Scientist: An arginine stands out on a strand of this site, beside two phenylalanines. The target is a cyclophilin-family peptidyl-prolyl isomerase from Alphaproteobacteria.

Target: MIVPDDGIRRVLLSTDDGDMTIAVDGVRAPASAGYFLGEVRAGRFDGTSFYRIATLANQEPGQPAAIEIVQGGGRQPLAPTSPIIPHESTRDTGLRHRRGAISLGRFAPGAVYGGFFLCASDQPALDFGGGRQPDGQGFAAFGMIAEGLDLLDRLFARAESQEILRHEIPIRRIILL

Starting minibinder: MKDKWKTVKYEIGDYLVFISGEKPVEKISKKVEEKIEEIIANNKKGIIEYGGIIIYIYKKDEPDSIEPPEVYRID

Backbone model:
């Protein structure tokens, strides 16, 4: 069972190119924040990577809406033991996918797998009612980069001609501050 | 958060099937069951839109996320 978070918590995400601080919003998105912070506390992001960067130029044809994101953490598909959490849509939370937002990767709404992504620019297609997912439910944004938007830009600049990186960017650790 | 999308996970062999919607999903029509079986028998993945619910079919160990999903509409 995922324990909801009831506050704003900060985490430090460290890479060889620098660090960023992310404000995780357990007030508006308690289930998503609780899930993410649970994985942080368990150390499960340490030694993972940013493994996917989607840009307007490199996106696979046929996508309903192009996006600009940096994705990392757990990979998909995940083991069947991944939880189903309440889907905290941007309509319900008010946490939209603006530049610097952090959000959870998913299969179906609430079917998280441990992947997360950072929005390199405003991504309204990922909000509730946006065109990225056919279910219209969007993704569950649960926080925002508080410091280190320059690191986000440096990560985004490492995009390759395809979305999945040949040269992944290690996430040395994510720790609760 | 009340009256929200609910997702139920089923495991069928090497496949994960997620049934999502705003209403409890207690009965799936025979047509939908046959489509799920067809997709699995053909070693595929996809999304079935059926009334107010959406069914997601993934293979447990197959990476997914890059290519657009094949979407099947029933009724």
């Amino acid at each position: 069972m995922i324990v909801p978070d009831d506050g704003i918590r900060r985490v430090l995400l460290s890479t060889d190119d620098g660090d960023m601080t992310i404000a995780v919003d357990g007030v508006r998105a308690p289930a998503s924040a609780g899930y993410f912070l649970g994985e942080v506390r368990a150390g499960r992001f340490d030694g993972t990577s940013f493994y996917r960067i989607a840009t307007l130029a490199n996106q696979e044809p046929g996508q309903p809406a192009a996006i600009e994101i940096v994705q990392g953490g757990g990979r998909q598909p995940l083991a069947p033991t991944s939880p189903i959490i309440p889907h905290e849509s941007t309509r319900d939370t008010g946490l939209r996918h603006r530049r610097g937002a952090i959000s959870l990767g998913r299969f179906a709404p609430g079917a998280v797998y441990g992947g997360f992504f950072l929005c390199a620019s405003d991504q309204p297609a990922l909000d509730f009612g946006g065109g990225r997912q056919p279910d219209g439910q969007g993704f569950a944004a649960f926080g925002m980069i508080a410091e280190g938007l320059d690191l986000l830009d440096r990560l985004f600049a490492r995009a390759e001609s395809q979305e999945i990186l040949r040269h992944e960017i290690p996430i040395r650790r994510i720790i609760l501050l | 958060m009340k009256d929200k999308w609910k997702t139920v996970k089923y495991e069928i062999g090497d496949y994960l099937v997620f049934i999502s919607g705003e209403k409890p999903v207690e009965k799936i029509s025979k047509k939908v069951e046959e489509k799920i079986e067809e997709i699995i028998a053909n070693n595929k993945k996809g999304i079935i839109e059926y009334g107010g619910i959406i069914i997601y079919i993934y293979k447990k160990d197959e990476p997914d996320s890059i290519e657009p999903p094949e979407v099947y509409r029933i009724d």

Colleague: That is the target's Arg52, near Phe117 and Phe139. Every structure and outcome here is computed, and none is measured.

Scientist: What happens with binder isoleucine 54 to phenylalanine and serine 65 to alanine?

Colleague: The mutant ranks better and becomes the best design so far. On the binder's fourth strand, Phe54 keeps isoleucine's contact with target Asp135 and adds Pro134, plausibly because flat rings pack well against proline. Loop position 65 only grazes the target either way.

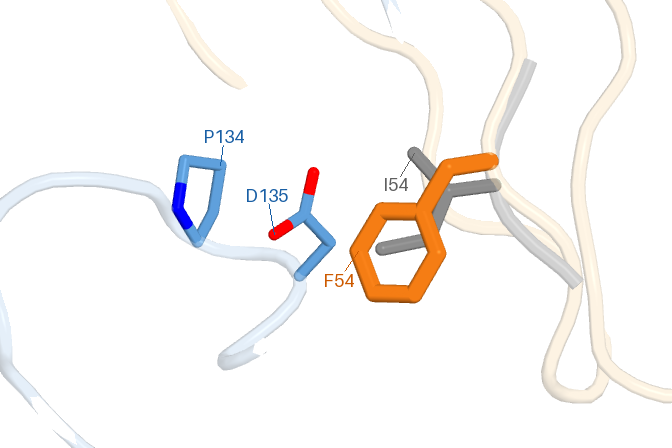
Isoleucine 54 to phenylalanine beside target Pro134 and Asp135, with the old side chain gray, the new orange and target residues blue. Each close-up shows one of several predicted models, with close polar atoms joined by dashes; the text counts only contacts that most of the models share.

Scientist: And isoleucine 47 to valine with glutamate 67 to arginine?

Colleague: The ranking is essentially unchanged, so neither is kept. Strand residue 47 still meets target Pro134. Arg67, in the binder's loop, forms salt bridges with target Glu60 and Glu163, but binder Asp64 loses target Tyr113, perhaps offsetting them.

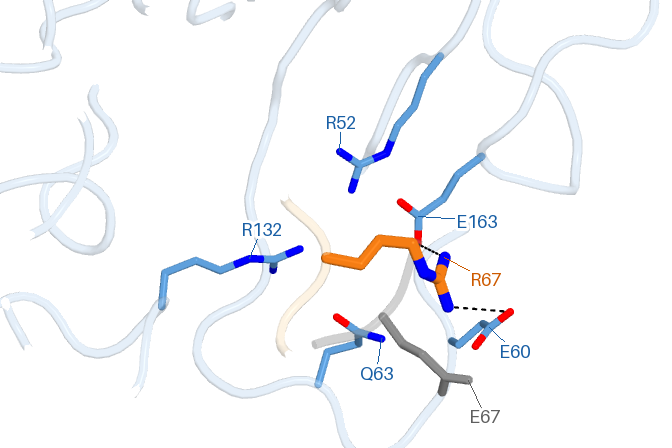
Glutamate 67 to arginine near target Arg52, Glu60 and Glu163.

Scientist: What about tyrosine 56 to leucine and isoleucine 66 to leucine?

Colleague: That is predicted to bind worse and is dropped. Leu66 moves from target Glu163 and Ile164 into a pocket formed by Ile69, Phe117 and Phe139. On the fourth strand, however, Leu56 loses tyrosine's packing on target Pro109 and its hydrogen bond to Asp135, which may cost more.

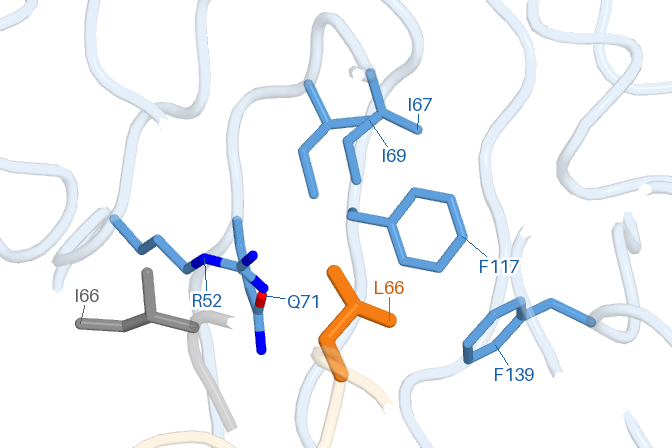
Isoleucine 66 to leucine near target Ile69, Phe117 and Phe139, with the old binder overlaid on the new pose.

Scientist: Aspartate 64 to proline and glutamate 67 to asparagine?

Colleague: The calculation favors this pair, and both carry forward. Binder Pro64 trades a hydrogen bond to target Tyr113 for packing against that ring, Phe107 and Gln76. Where glutamate hardly reached the target, Asn67 hydrogen-bonds to its Arg132 and Glu163. An amide both donates and accepts such bonds, which may suit these opposite charges.

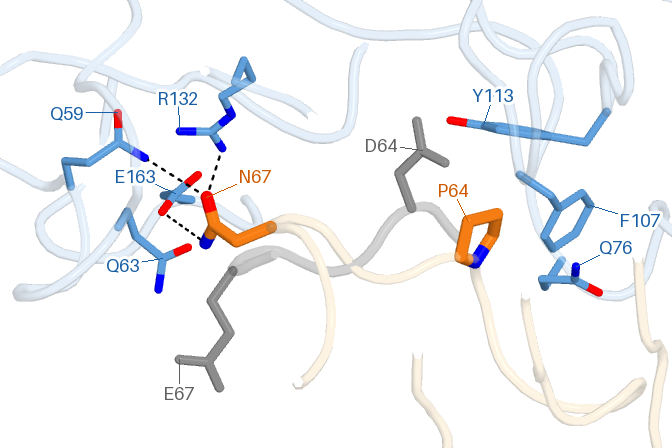
Aspartate 64 to proline and glutamate 67 to asparagine near target Phe107, Tyr113, Arg132 and Glu163.

Scientist: How do isoleucine 47 to methionine and glutamate 62 to leucine fare?

Colleague: They rank worse and are discarded. Residue 47 still rests on target Pro134, and loop residue 62 still just brushes Gln76, so the contacts offer no explanation.

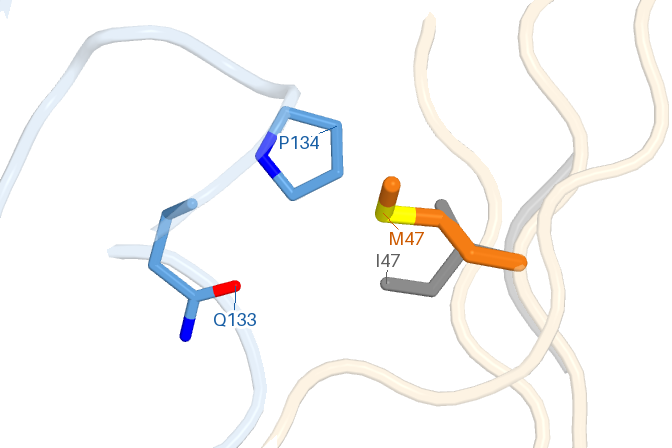
Isoleucine 47 to methionine beside target Gln133 and Pro134.

Scientist: Lysine 9 to alanine with alanine 65 to threonine?

Colleague: The calculation is about indifferent, so the best design so far stands. On the first strand, Ala9 gives up lysine's hydrogen bond to the backbone of target Pro80. Thr65 makes only glancing contacts.

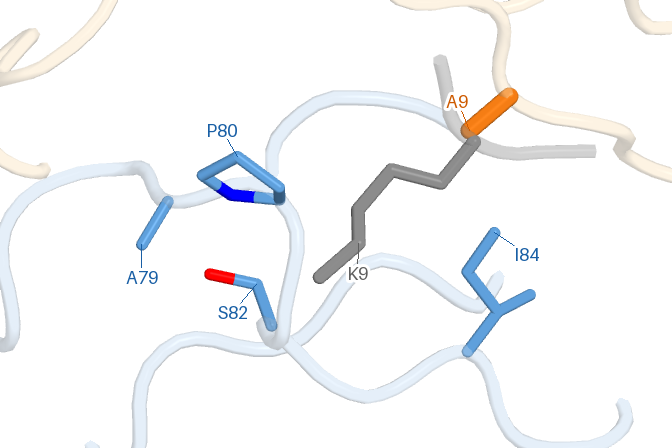
Lysine 9 to alanine near target Pro80 and Ile84.

Scientist: What if alanine 65 to threonine comes with proline 63 to threonine?

Colleague: That is predicted to stabilize the complex, and both changes are kept. Previously almost out of contact, position 63 now packs against target Tyr51 and Arg75, and position 65 against Arg52. Binder Pro64 gains a backbone hydrogen bond to target Gln71, and Ile66 reaches target Ile67 and Ile69. Removing a rigid proline may let the loop settle, though neither change is tested alone.

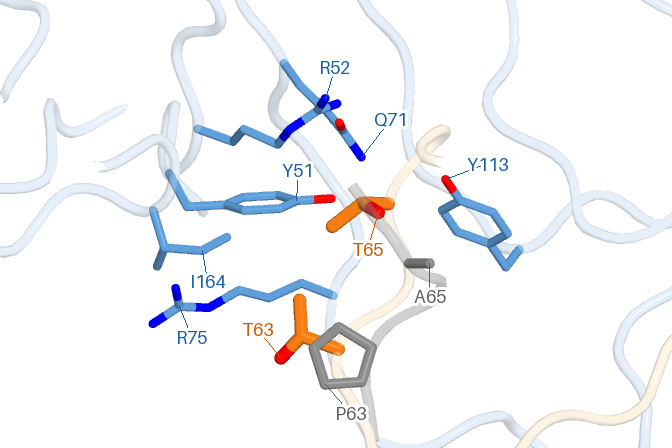
Alanine 65 to threonine and proline 63 to threonine near target Tyr51, Arg52 and Arg75, with the old binder overlaid on the new pose.

Scientist: Asparagine 67 to tryptophan and valine 71 to isoleucine?

Colleague: This mutant is disfavored and set aside. Trp67 packs against target Gln63, Pro64 and Arg132 but loses asparagine's hydrogen bonds to Arg52, Arg132 and Glu163, probably a poor trade. Strand residue 71 keeps its contact with target Pro134.

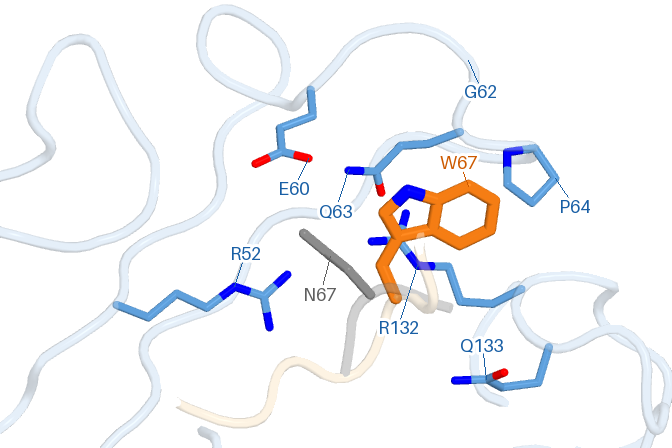
Asparagine 67 to tryptophan near target Gln63, Pro64 and Arg132.

Scientist: Glutamate 11 to tyrosine and asparagine 67 to aspartate?

Colleague: They rank about level with the best design so far, which stays. Asp67 forms salt bridges with target Arg52 and Arg132, possibly offset by repulsion from Glu163. Strand position 11 goes from grazing target Pro80 to no lasting contact.

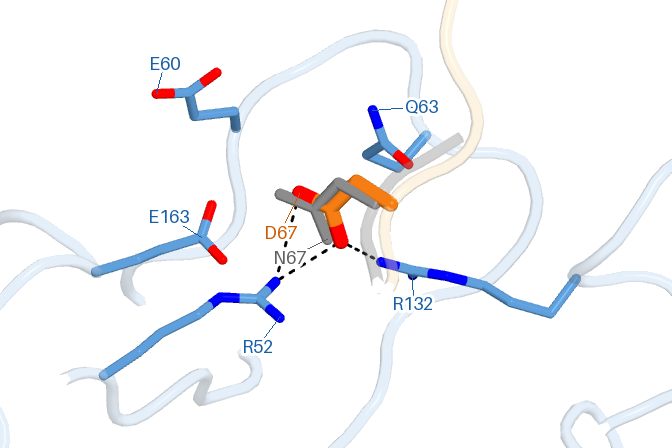
Asparagine 67 to aspartate near target Arg52, Arg132 and Glu163.

Scientist: What comes of proline 64 to valine and asparagine 67 to arginine?

Colleague: They are predicted to destabilize the complex and are left behind. Val64 keeps proline's packing and adds backbone hydrogen bonds. Arg67 pairs with target Glu60 but abandons asparagine's hydrogen bonds, which may outweigh those gains.

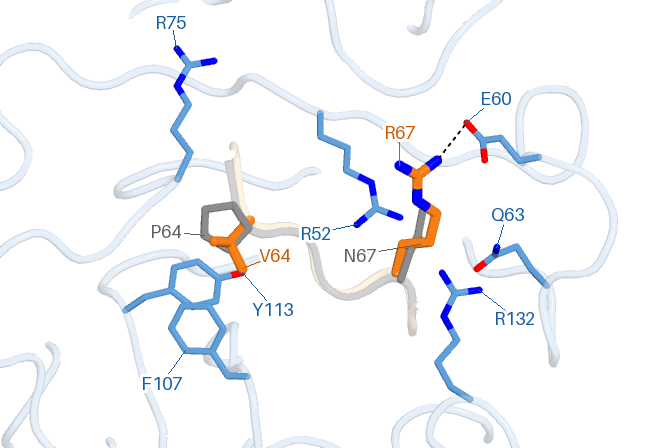
Proline 64 to valine and asparagine 67 to arginine near target Glu60, Arg75, Phe107 and Tyr113.

Scientist: Leucine 16 to phenylalanine with asparagine 67 to glutamate?

Colleague: The pair ranks worse and is not kept. On the second strand, Phe16 exchanges target Leu78 for Pro77 and Phe107. Glu67 hydrogen-bonds to target Gln63 and sits near the like-charged Glu163 without aspartate's salt bridges, suggesting that length matters here.

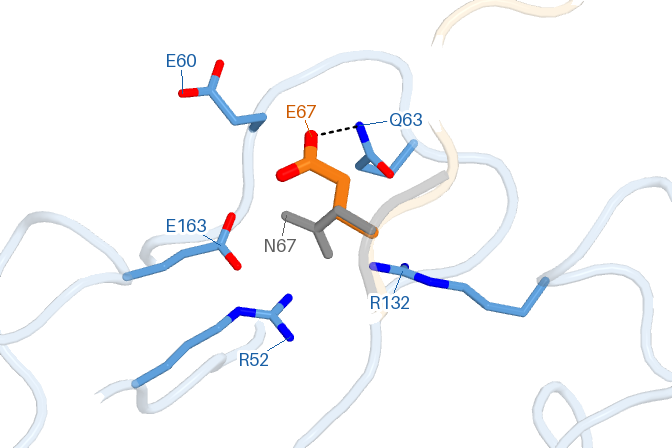
Asparagine 67 to glutamate near target Gln63 and Glu163.

Scientist: Phenylalanine 54 to lysine and proline 68 to aspartate?

Colleague: Predicted binding is far worse, so both go. Lys54 touches target Asp135 but loses Pro134. In the loop, Asp68 trades target Gln133 for Pro134 and a backbone hydrogen bond to Gln63, while binder Asn67 loses Glu163. Lost ring packing or a looser loop could be responsible.

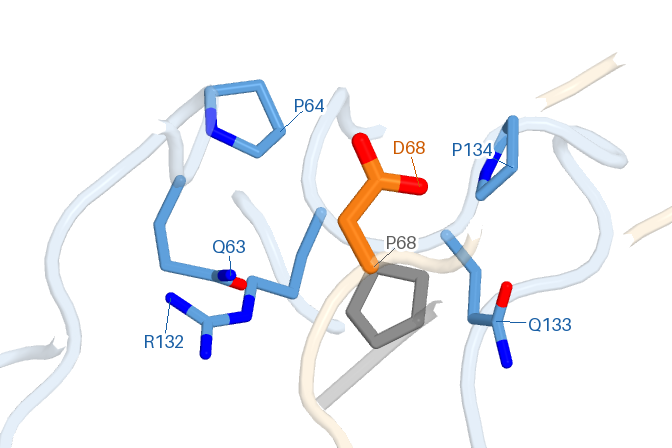
Proline 68 to aspartate near target Gln63, Gln133 and Pro134.

Scientist: And tryptophan 5 to threonine with asparagine 67 to lysine?

Colleague: The calculation disfavors them, and neither stays. In the binder's opening loop, the smaller Thr5 keeps target Pro109 but loses Asp135 and Gln137. Lys67, like arginine, swaps asparagine's hydrogen bonds for a salt bridge to target Glu60.

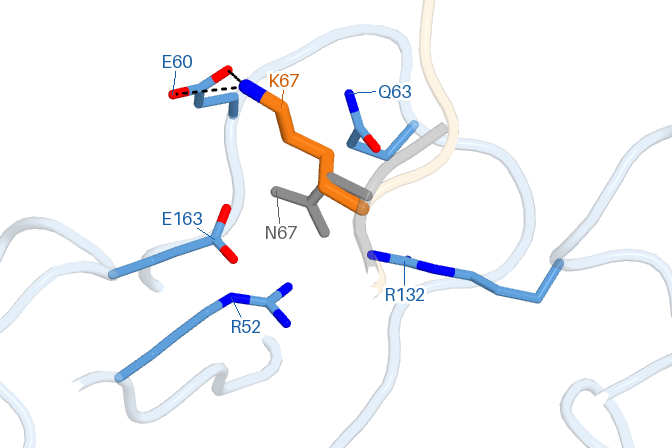
Asparagine 67 to lysine near target Glu60 and Gln63.

Scientist: Serine 20 to valine and threonine 65 to tyrosine?

Colleague: This mutant ranks far worse and is dropped. Strand residue Val20 packs on target Pro109, which serine only brushed, and Tyr65 adds Tyr51 and Ile164 to its Arg52 contact. Yet binder Trp5 loses Pro109, Thr63 loses Tyr51, and Pro64 loses its bond to Gln71. The new side chains may displace their neighbors.

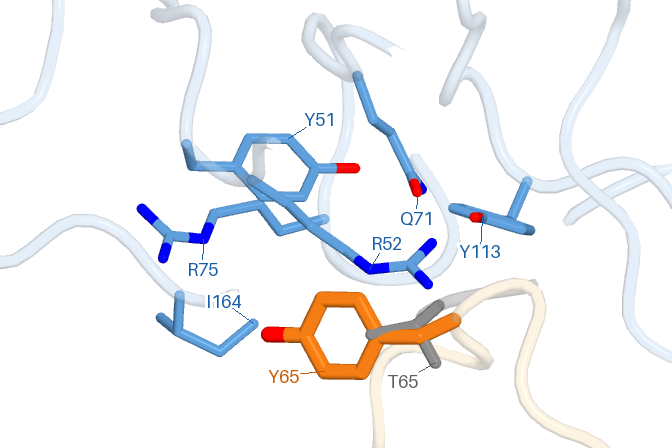
Threonine 65 to tyrosine near target Tyr51, Arg52 and Ile164.

Scientist: Proline 64 to phenylalanine with asparagine 67 to proline?

Colleague: That is predicted to destabilize the complex and is not adopted. Phe64 retains only target Phe107, Pro67 has no stable contact, and binder Ile66 leaves target Ile67 and Ile69. The loop appears to come unseated.

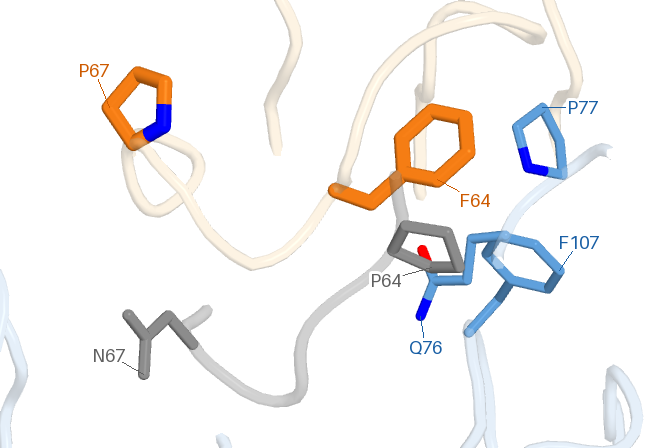
Proline 64 to phenylalanine and asparagine 67 to proline near target Gln76, Pro77 and Phe107, with the old binder overlaid on the new pose.

Scientist: Tyrosine 56 to methionine and threonine 63 to tyrosine?

Colleague: They rank worse and are discarded. Tyr63 adds packing on target Ile164 and a hydrogen bond to Arg75. Met56 still touches target Ala108 and Pro109 but, like leucine, lacks the hydrogen bond to Asp135, a plausible cause.

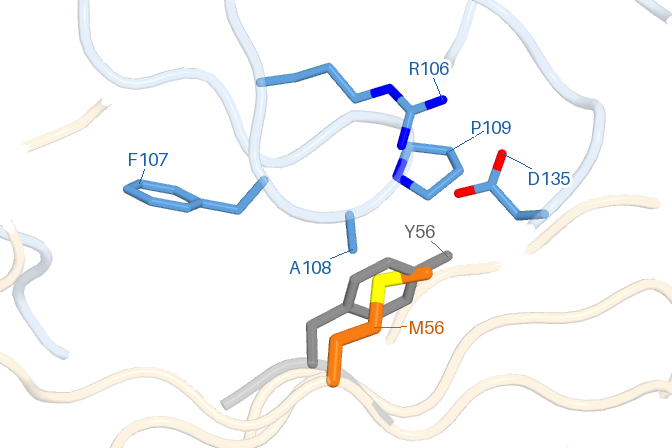
Tyrosine 56 to methionine near target Ala108, Pro109 and Asp135.

Scientist: Which design is best overall?

Colleague: The one carrying Phe54, Thr63, Pro64, Thr65 and Asn67. It ranks far better than the start, with a confidently predicted interface.

Final sequence: MKDKWKTVKYEIGDYLVFISGEKPVEKISKKVEEKIEEIIANNKKGIIEYGGIFIYIYKKDETPTINPPEVYRID

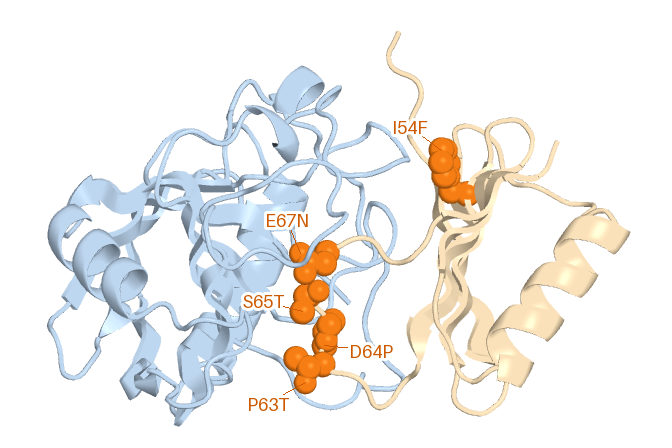
The final complex, with the target pale blue, the binder pale orange and the changed side chains as orange spheres.

Scientist: So what does this target want from a binder?

Colleague: Changes come in pairs, so individual preferences are inferences. The predictions favor aromatic binder residues along the target's loops: Phe54 on Pro134, Tyr56 bonding to Asp135, and Trp5 spanning Pro109 to Gln137, with the unchanged Phe18 and Tyr58 against Phe107.

In the binder's loop they favor compact threonines at 63 and 65, prolines at 64 and 68, and hydrophobic Ile66 against target Ile69, Phe117 and Phe139. Position 67 suits a short polar side chain, asparagine or aspartate, between target Arg52, Arg132 and Glu163. They suggest avoiding long side chains or proline at 67, aromatic bulk at 63 to 65, and loss of the rings at 5, 54 and 56.